# Changing a nanobody against a nucleoside diphosphate kinase regulator

The target is the nucleoside diphosphate kinase regulator from Burkholderiales.

Target sequence: MNHITNSFRVLNELDHVRIDRLLSRKGQAGDTLNELLDDADIVPPRQVPGDVVTMYTRVIVLDLADGAQRTLTLCYPEDADASAGFVSVLSPIGTALLGRRAGEETQWTTPTGAVQRLRIVELLFQPEASGDYTR

Starting nanobody, numbered sequentially: QVQLQESGGGLVQAGGSLRLSCKASGITLSRAVTTWYRQAPGKERELVALIDRNGNTLTVDSVKGRFTISRDNVQNTVYLEMNNLKPEDTAVYYCNAIAAATGNSYWGQGTQVTVSS

Predicted complex (target, then binder):
Amino acid sequence: MNHITNSFRVLNELDHVRIDRLLSRKGQAGDTLNELLDDADIVPPRQVPGDVVTMYTRVIVLDLADGAQRTLTLCYPEDADASAGFVSVLSPIGTALLGRRAGEETQWTTPTGAVQRLRIVELLFQPEASGDYTR
Amino acid sequence: QVQLQESGGGLVQAGGSLRLSCKASGITLSRAVTTWYRQAPGKERELVALIDRNGNTLTVDSVKGRFTISRDNVQNTVYLEMNNLKPEDTAVYYCNAIAAATGNSYWGQGTQVTVSS
């Protein structure tokens, strides 16, 4: 059965390795994030485009249902903090953002079956664009 | 101190045009994401259009083709050009800016647009 994706994701090599290790430790099968990792374009950190949401990228997102904008930082689970806008890559929102580009829309399904849609408005900070290839 | 001041609202007949301005001080709009929202009486505030730091824009479907957002970096002003206005466009229009450096959000006081038949 083919995996259905809306667009290609781009990950730097470090993020791919670290996320893959994280998922292997959890032992989860059929995880959407595992499928994302299998399908993504993997590039060296110095070659990641400046408009790609990487780990520890800070981004403005637009909720397409109500027009609200939020500033989020994509992070590993140990740094998650909803009050500070730090969202885990393992969360539905974090998985929906990882490897997408500014200007793209993304979506995810809530446990109740509702589809949530976001637009990635603009990246405010990307570690790679700031010369940080080890974050 | 950041201030956003909207202007250009008023009363206009259906089919008419207005240009709204959002002039900023204390924040550089070329380093912000600037958004026009509107709120009709008894309704939730809704997105109209936004412009990012690179000049890319988003305009909602209900006004696509009629409204255009733009930015003048010299005047530090964002515009909303509104054409073929309809009574349902009647609302208070608000300018919002999110500063890229801080993520802080700032709002203007709003300007009334009233479209009569």

All structures and outcomes here are computed predictions, not measurements.

## Trial 1: V33S + N96R + G103S

Problem: The binder's V33 (CDR1) rests against target I60, V121 and E122. In CDR3, N96 grazes target Q69, and G103 grazes target R58 and T71. How do polar replacements fare?

Solution: The variant ranks far worse, with no reliable placement. Losing valine's hydrophobic packing may contribute, but the changes cannot be separated.

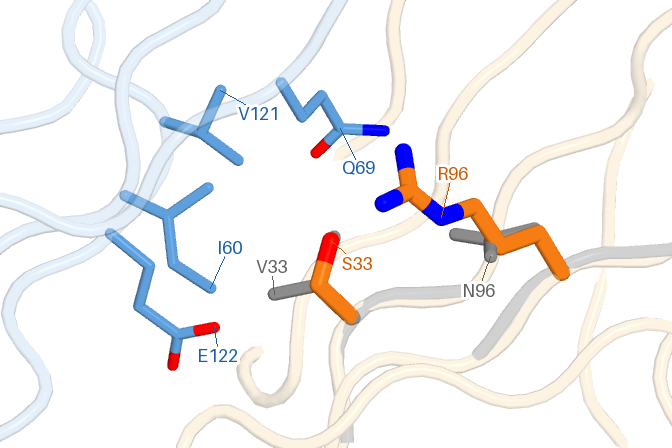
V33S + N96R overlaid on the earlier pose, with old side chains gray, new ones orange, and target I60, Q69, V121 and E122 blue. These views use one predicted model apiece and draw its polar contacts as dashes; the text counts only contacts that most of the models share.

## Trial 2: T35P + T57E + G103A

Problem: Binder T35 (CDR1) hydrogen-bonds to target Q69, T57 (CDR2) lacks a consistent partner, and G103 skims the surface. What happens?

Solution: The calculation strongly disfavors the combination and finds no convincing complex. Proline removes the hydrogen-bonding hydroxyl and may distort the strand.

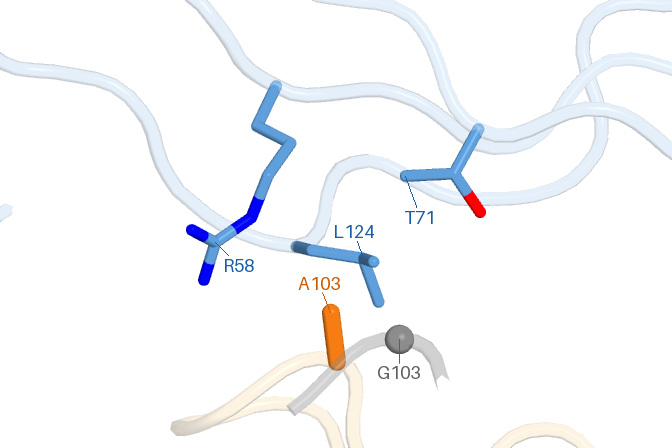
G103A beside target R58, T71 and L124.

## Trial 3: L58Y

Problem: Binder L58 (CDR2) lies against target R119. What does an aromatic ring do here?

Solution: It is predicted to boost binding, and this design becomes the current lead. Tyrosine keeps target R119 and adds L62, probably because its broad ring spans both.

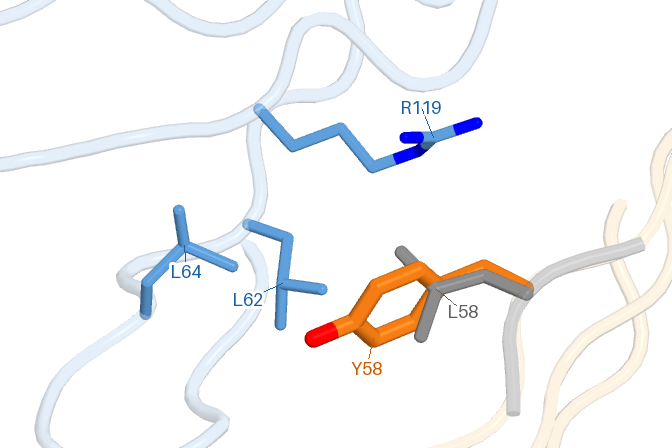
L58Y beside target L62, L64 and R119.

## Trial 4: G103T

Problem: Binder G103 only brushes target R58 and T71. Does adding a side chain matter?

Solution: The ranking is essentially unchanged, so the change is dropped. Threonine settles against target T71, but binder I98 loses target I60, perhaps cancelling the gain.

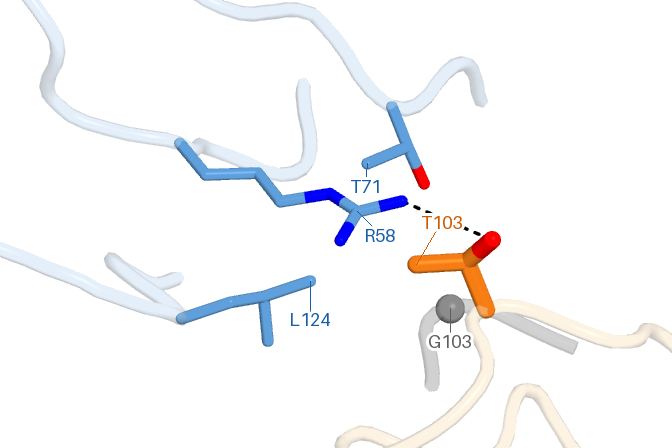
G103T beside target R58, T71 and L124.

## Trial 5: Y58W

Problem: Binder Y58 contacts target L62 and R119. How does a larger ring compare?

Solution: By the model, this variant is much less likely to bind and has no dependable pose. Tryptophan may be too bulky where tyrosine fits.

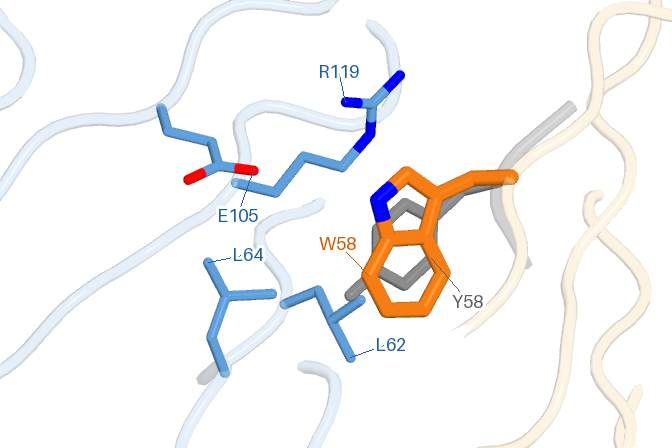
Y58W beside target L62, L64, E105 and R119.

## Trial 6: V33G + L50H + A100V

Problem: Binder V33 and L50 (CDR2) both press on target V121, while A100 (CDR3) grazes target R58 and L124. What follows from replacing them?

Solution: The design ranks far worse, and its placement is uncertain. Glycine and the more polar histidine plausibly strip hydrophobic cover from target V121.

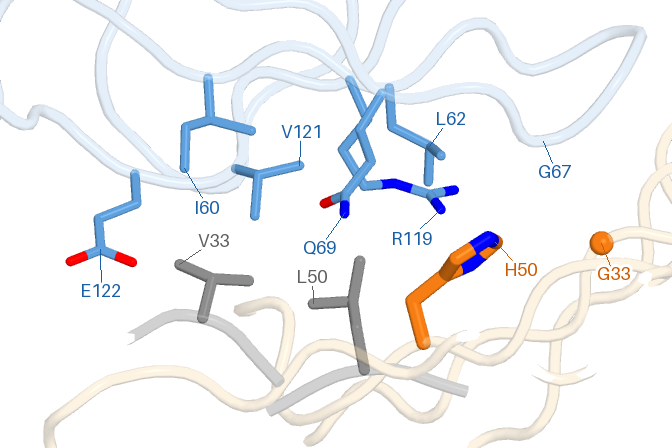
L50H + V33G near target I60, L62, V121 and E122.

## Trial 7: L50D + D52Y + R53P

Problem: In the binder's CDR2, L50 covers target V121, and D52 abuts the like-charged target E122. Binder R53 salt-bridges to that glutamate, hydrogen-bonds to it through the backbone, and also bonds to target L123's backbone. How does this rewritten loop fare?

Solution: It is predicted to diminish binding sharply, leaving no clear pose. Likely costs include burying aspartate and losing arginine's charge and backbone NH.

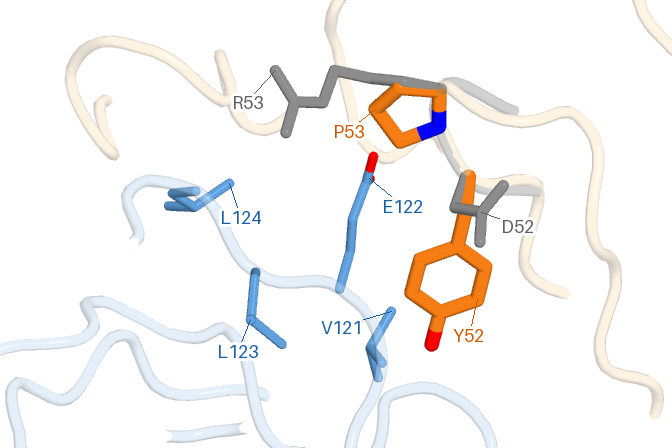
D52Y + R53P overlaid on the earlier pose, near target V121, E122 and L123.

## Trial 8: V33R

Problem: Binder V33 touches target I60, V121 and the acidic E122. Does arginine suit this spot?

Solution: Arginine is heavily disfavored by the calculation, with no trustworthy placement. Despite the nearby acid, the site appears to need a compact, nonpolar side chain.

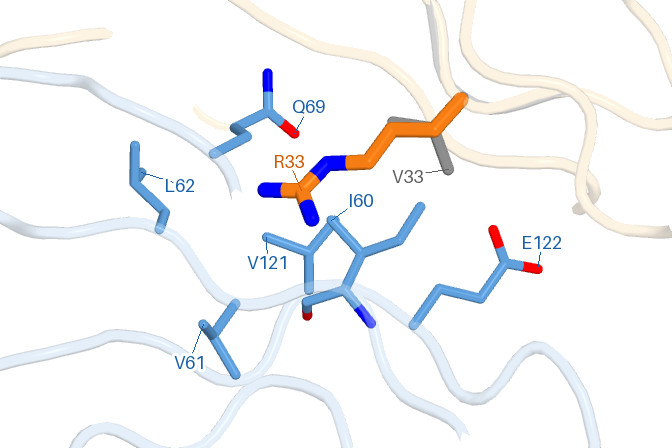
V33R overlaid on the earlier pose, near target I60, V121 and E122.

## Trial 9: R53K + Y58R + G103V

Problem: Binder R53 pairs with target E122, Y58 spans target L62 and R119, and G103 makes only glancing contact. What is the combined effect?

Solution: The variant ranks far worse and cannot be placed reliably. The new arginine may repel target R119, and lysine may not reproduce binder R53's hydrogen bonding.

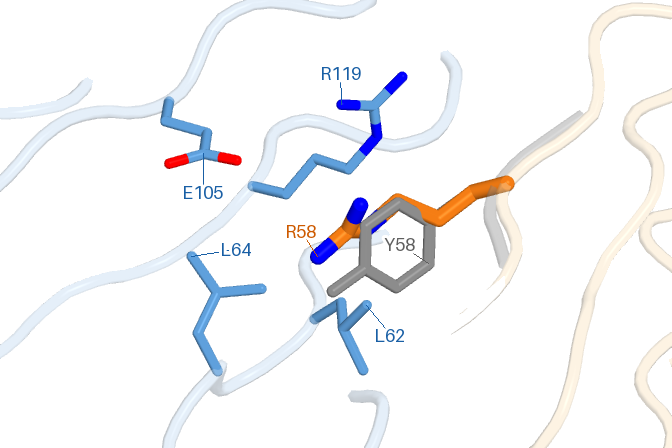
Y58R overlaid on the earlier pose, near target L62 and R119.

## Trial 10: I98E

Problem: Binder I98 (CDR3) leans on target I60 and Q69. What does an acid do here?

Solution: Predicted binding diminishes greatly, and no firm pose emerges. A carboxylate beside target I60 would probably shed water without gaining a compensating charge.

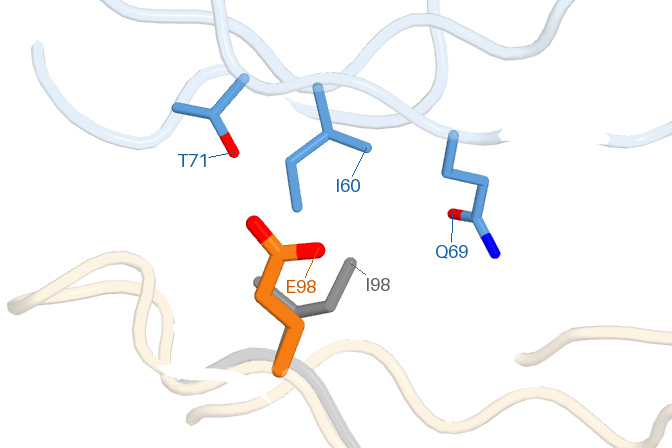
I98E overlaid on the earlier pose, near target I60, Q69 and T71.

## Trial 11: D52E + R53K + T57S

Problem: Binder D52 and R53 meet target E122, while T57 lightly touches target R119. Do conservative changes matter?

Solution: Together they rank far worse, without a credible complex. Charges are preserved, so side-chain length and shape presumably matter, though no contacts show how.

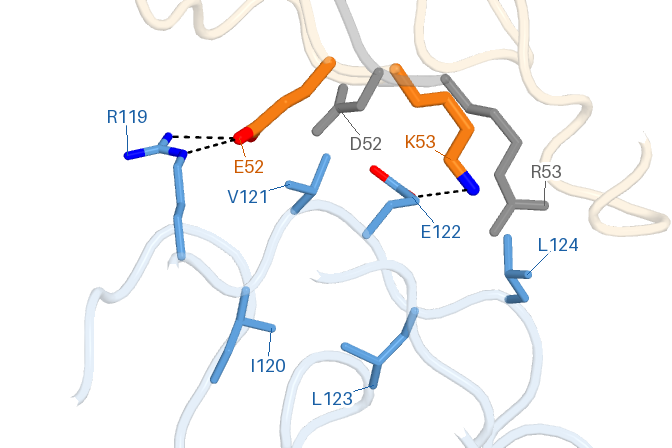
R53K + D52E near target R119, V121, E122 and L123.

## Trial 12: D52E + R53L + T102I

Problem: Binder D52 and R53 adjoin target E122, and T102 (CDR3) makes a backbone hydrogen bond to target R58. How does this set compare?

Solution: It is less likely to bind, by the model. Binder E52 gains a salt bridge to target R119 and touches V121, but remains near E122. Binder L53 keeps only packing on target E122, and I102 loses the hydrogen bond. The lost polar contacts probably outweigh the gains.

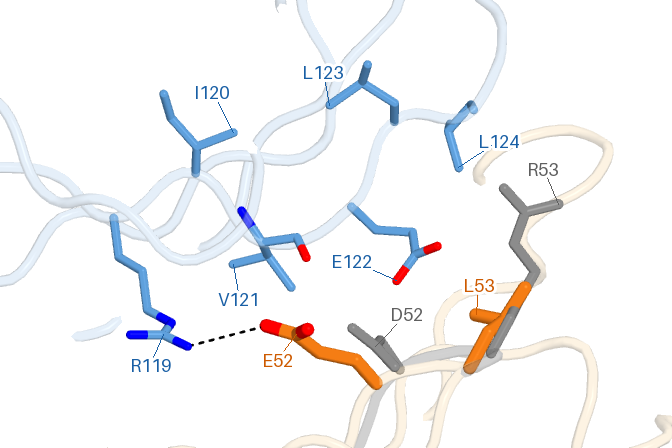
D52E + R53L near target R119, V121, E122 and L123.

## Trial 13: T35S + D52Y + T57D

Problem: Binder T35 bonds to target Q69, D52 borders target E122, and T57 grazes target R119. What results?

Solution: The calculation strongly disfavors the set, leaving the pose unresolved. Tyrosine may crowd the interface, or serine may hold target Q69 less firmly.

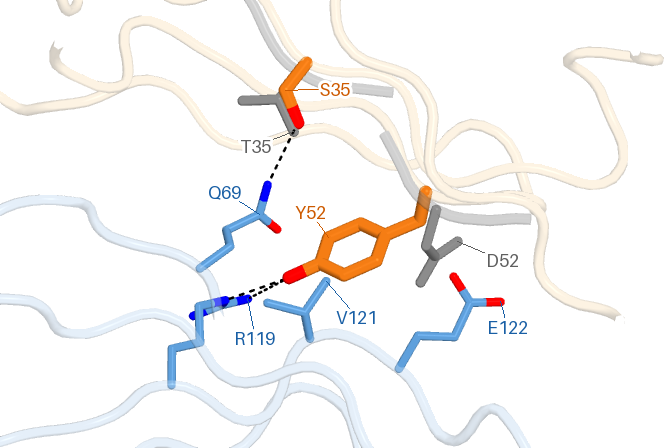
D52Y + T35S near target Q69, R119, V121 and E122.

## Trial 14: D52T + N56A + G103T

Problem: Binder D52 faces target E122, N56 (CDR2) has no lasting contact, and G103 brushes target R58 and T71. How do these replacements rank?

Solution: They rank better, and all join L58Y in the current lead. Binder T52 nestles against target V121 and E122, T103 meets target T71, and A56 stays uninvolved. Since G103T alone made little difference, relieving charge repulsion without adding bulk is a plausible explanation, though D52T is never isolated.

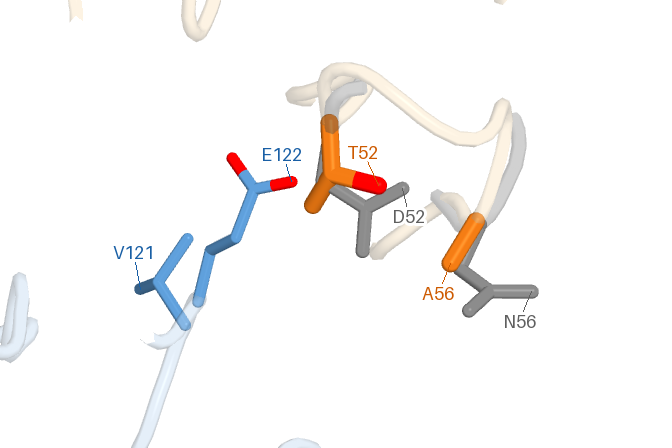
D52T + N56A near target V121 and E122.

## Trial 15: T28I + R31N + I98L

Problem: Binder T28 and R31 (CDR1) lack regular partners, while I98 touches target I60 and Q69. What do these changes bring?

Solution: The calculation favors them, and all are kept. Binder L98 retains only target I60, I28 and N31 remain unengaged, and V33 loses target I60 and E122. These contacts do not explain the gain.

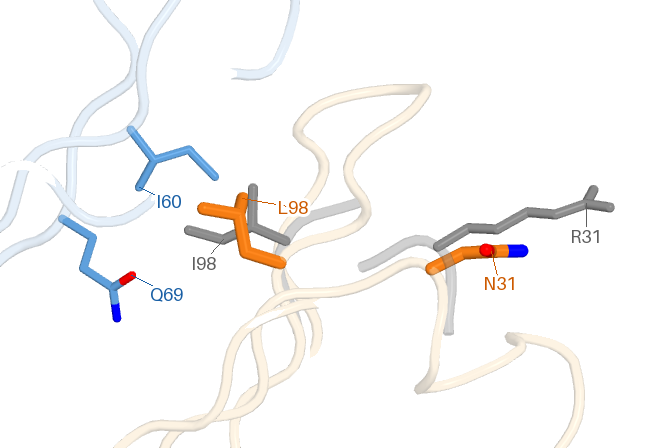
I98L + R31N with target I60 and Q69.

## What this target wants

The best design carries T28I + R31N + D52T + N56A + L58Y + I98L + G103T. It ranks far better than the start, with moderate confidence in its predicted interface.

Final sequence: QVQLQESGGGLVQAGGSLRLSCKASGIILSNAVTTWYRQAPGKERELVALITRNGATYTVDSVKGRFTISRDNVQNTVYLEMNNLKPEDTAVYYCNALAAATTNSYWGQGTQVTVSS

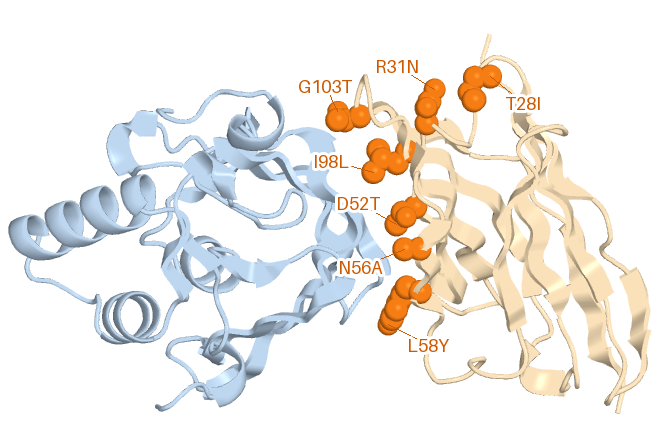
The whole final complex, with the target pale blue, the binder pale orange and changed side chains as orange spheres.

The predictions favor hydrophobic cover over the target's strands: binder V33 and L50 on target V121, framework L47 on target L62, and binder L98 on target I60. At binder position 58, they prefer tyrosine, spanning target L62 and R119.

The favored designs also keep polar anchors. Binder T35 and Y37 hydrogen-bond to target Q69, with Y37 also reaching target G67's backbone, while binder R53 engages target E122 and L123. Small, neutral threonines appear to suit binder positions 52 and 103, although their benefit appears only in combination.

The clearest things to avoid, by the model, are charge at binder positions 33 and 98 and tryptophan at 58. Replacing binder T35, L50 or R53 also looks risky, but that evidence comes only from combined changes.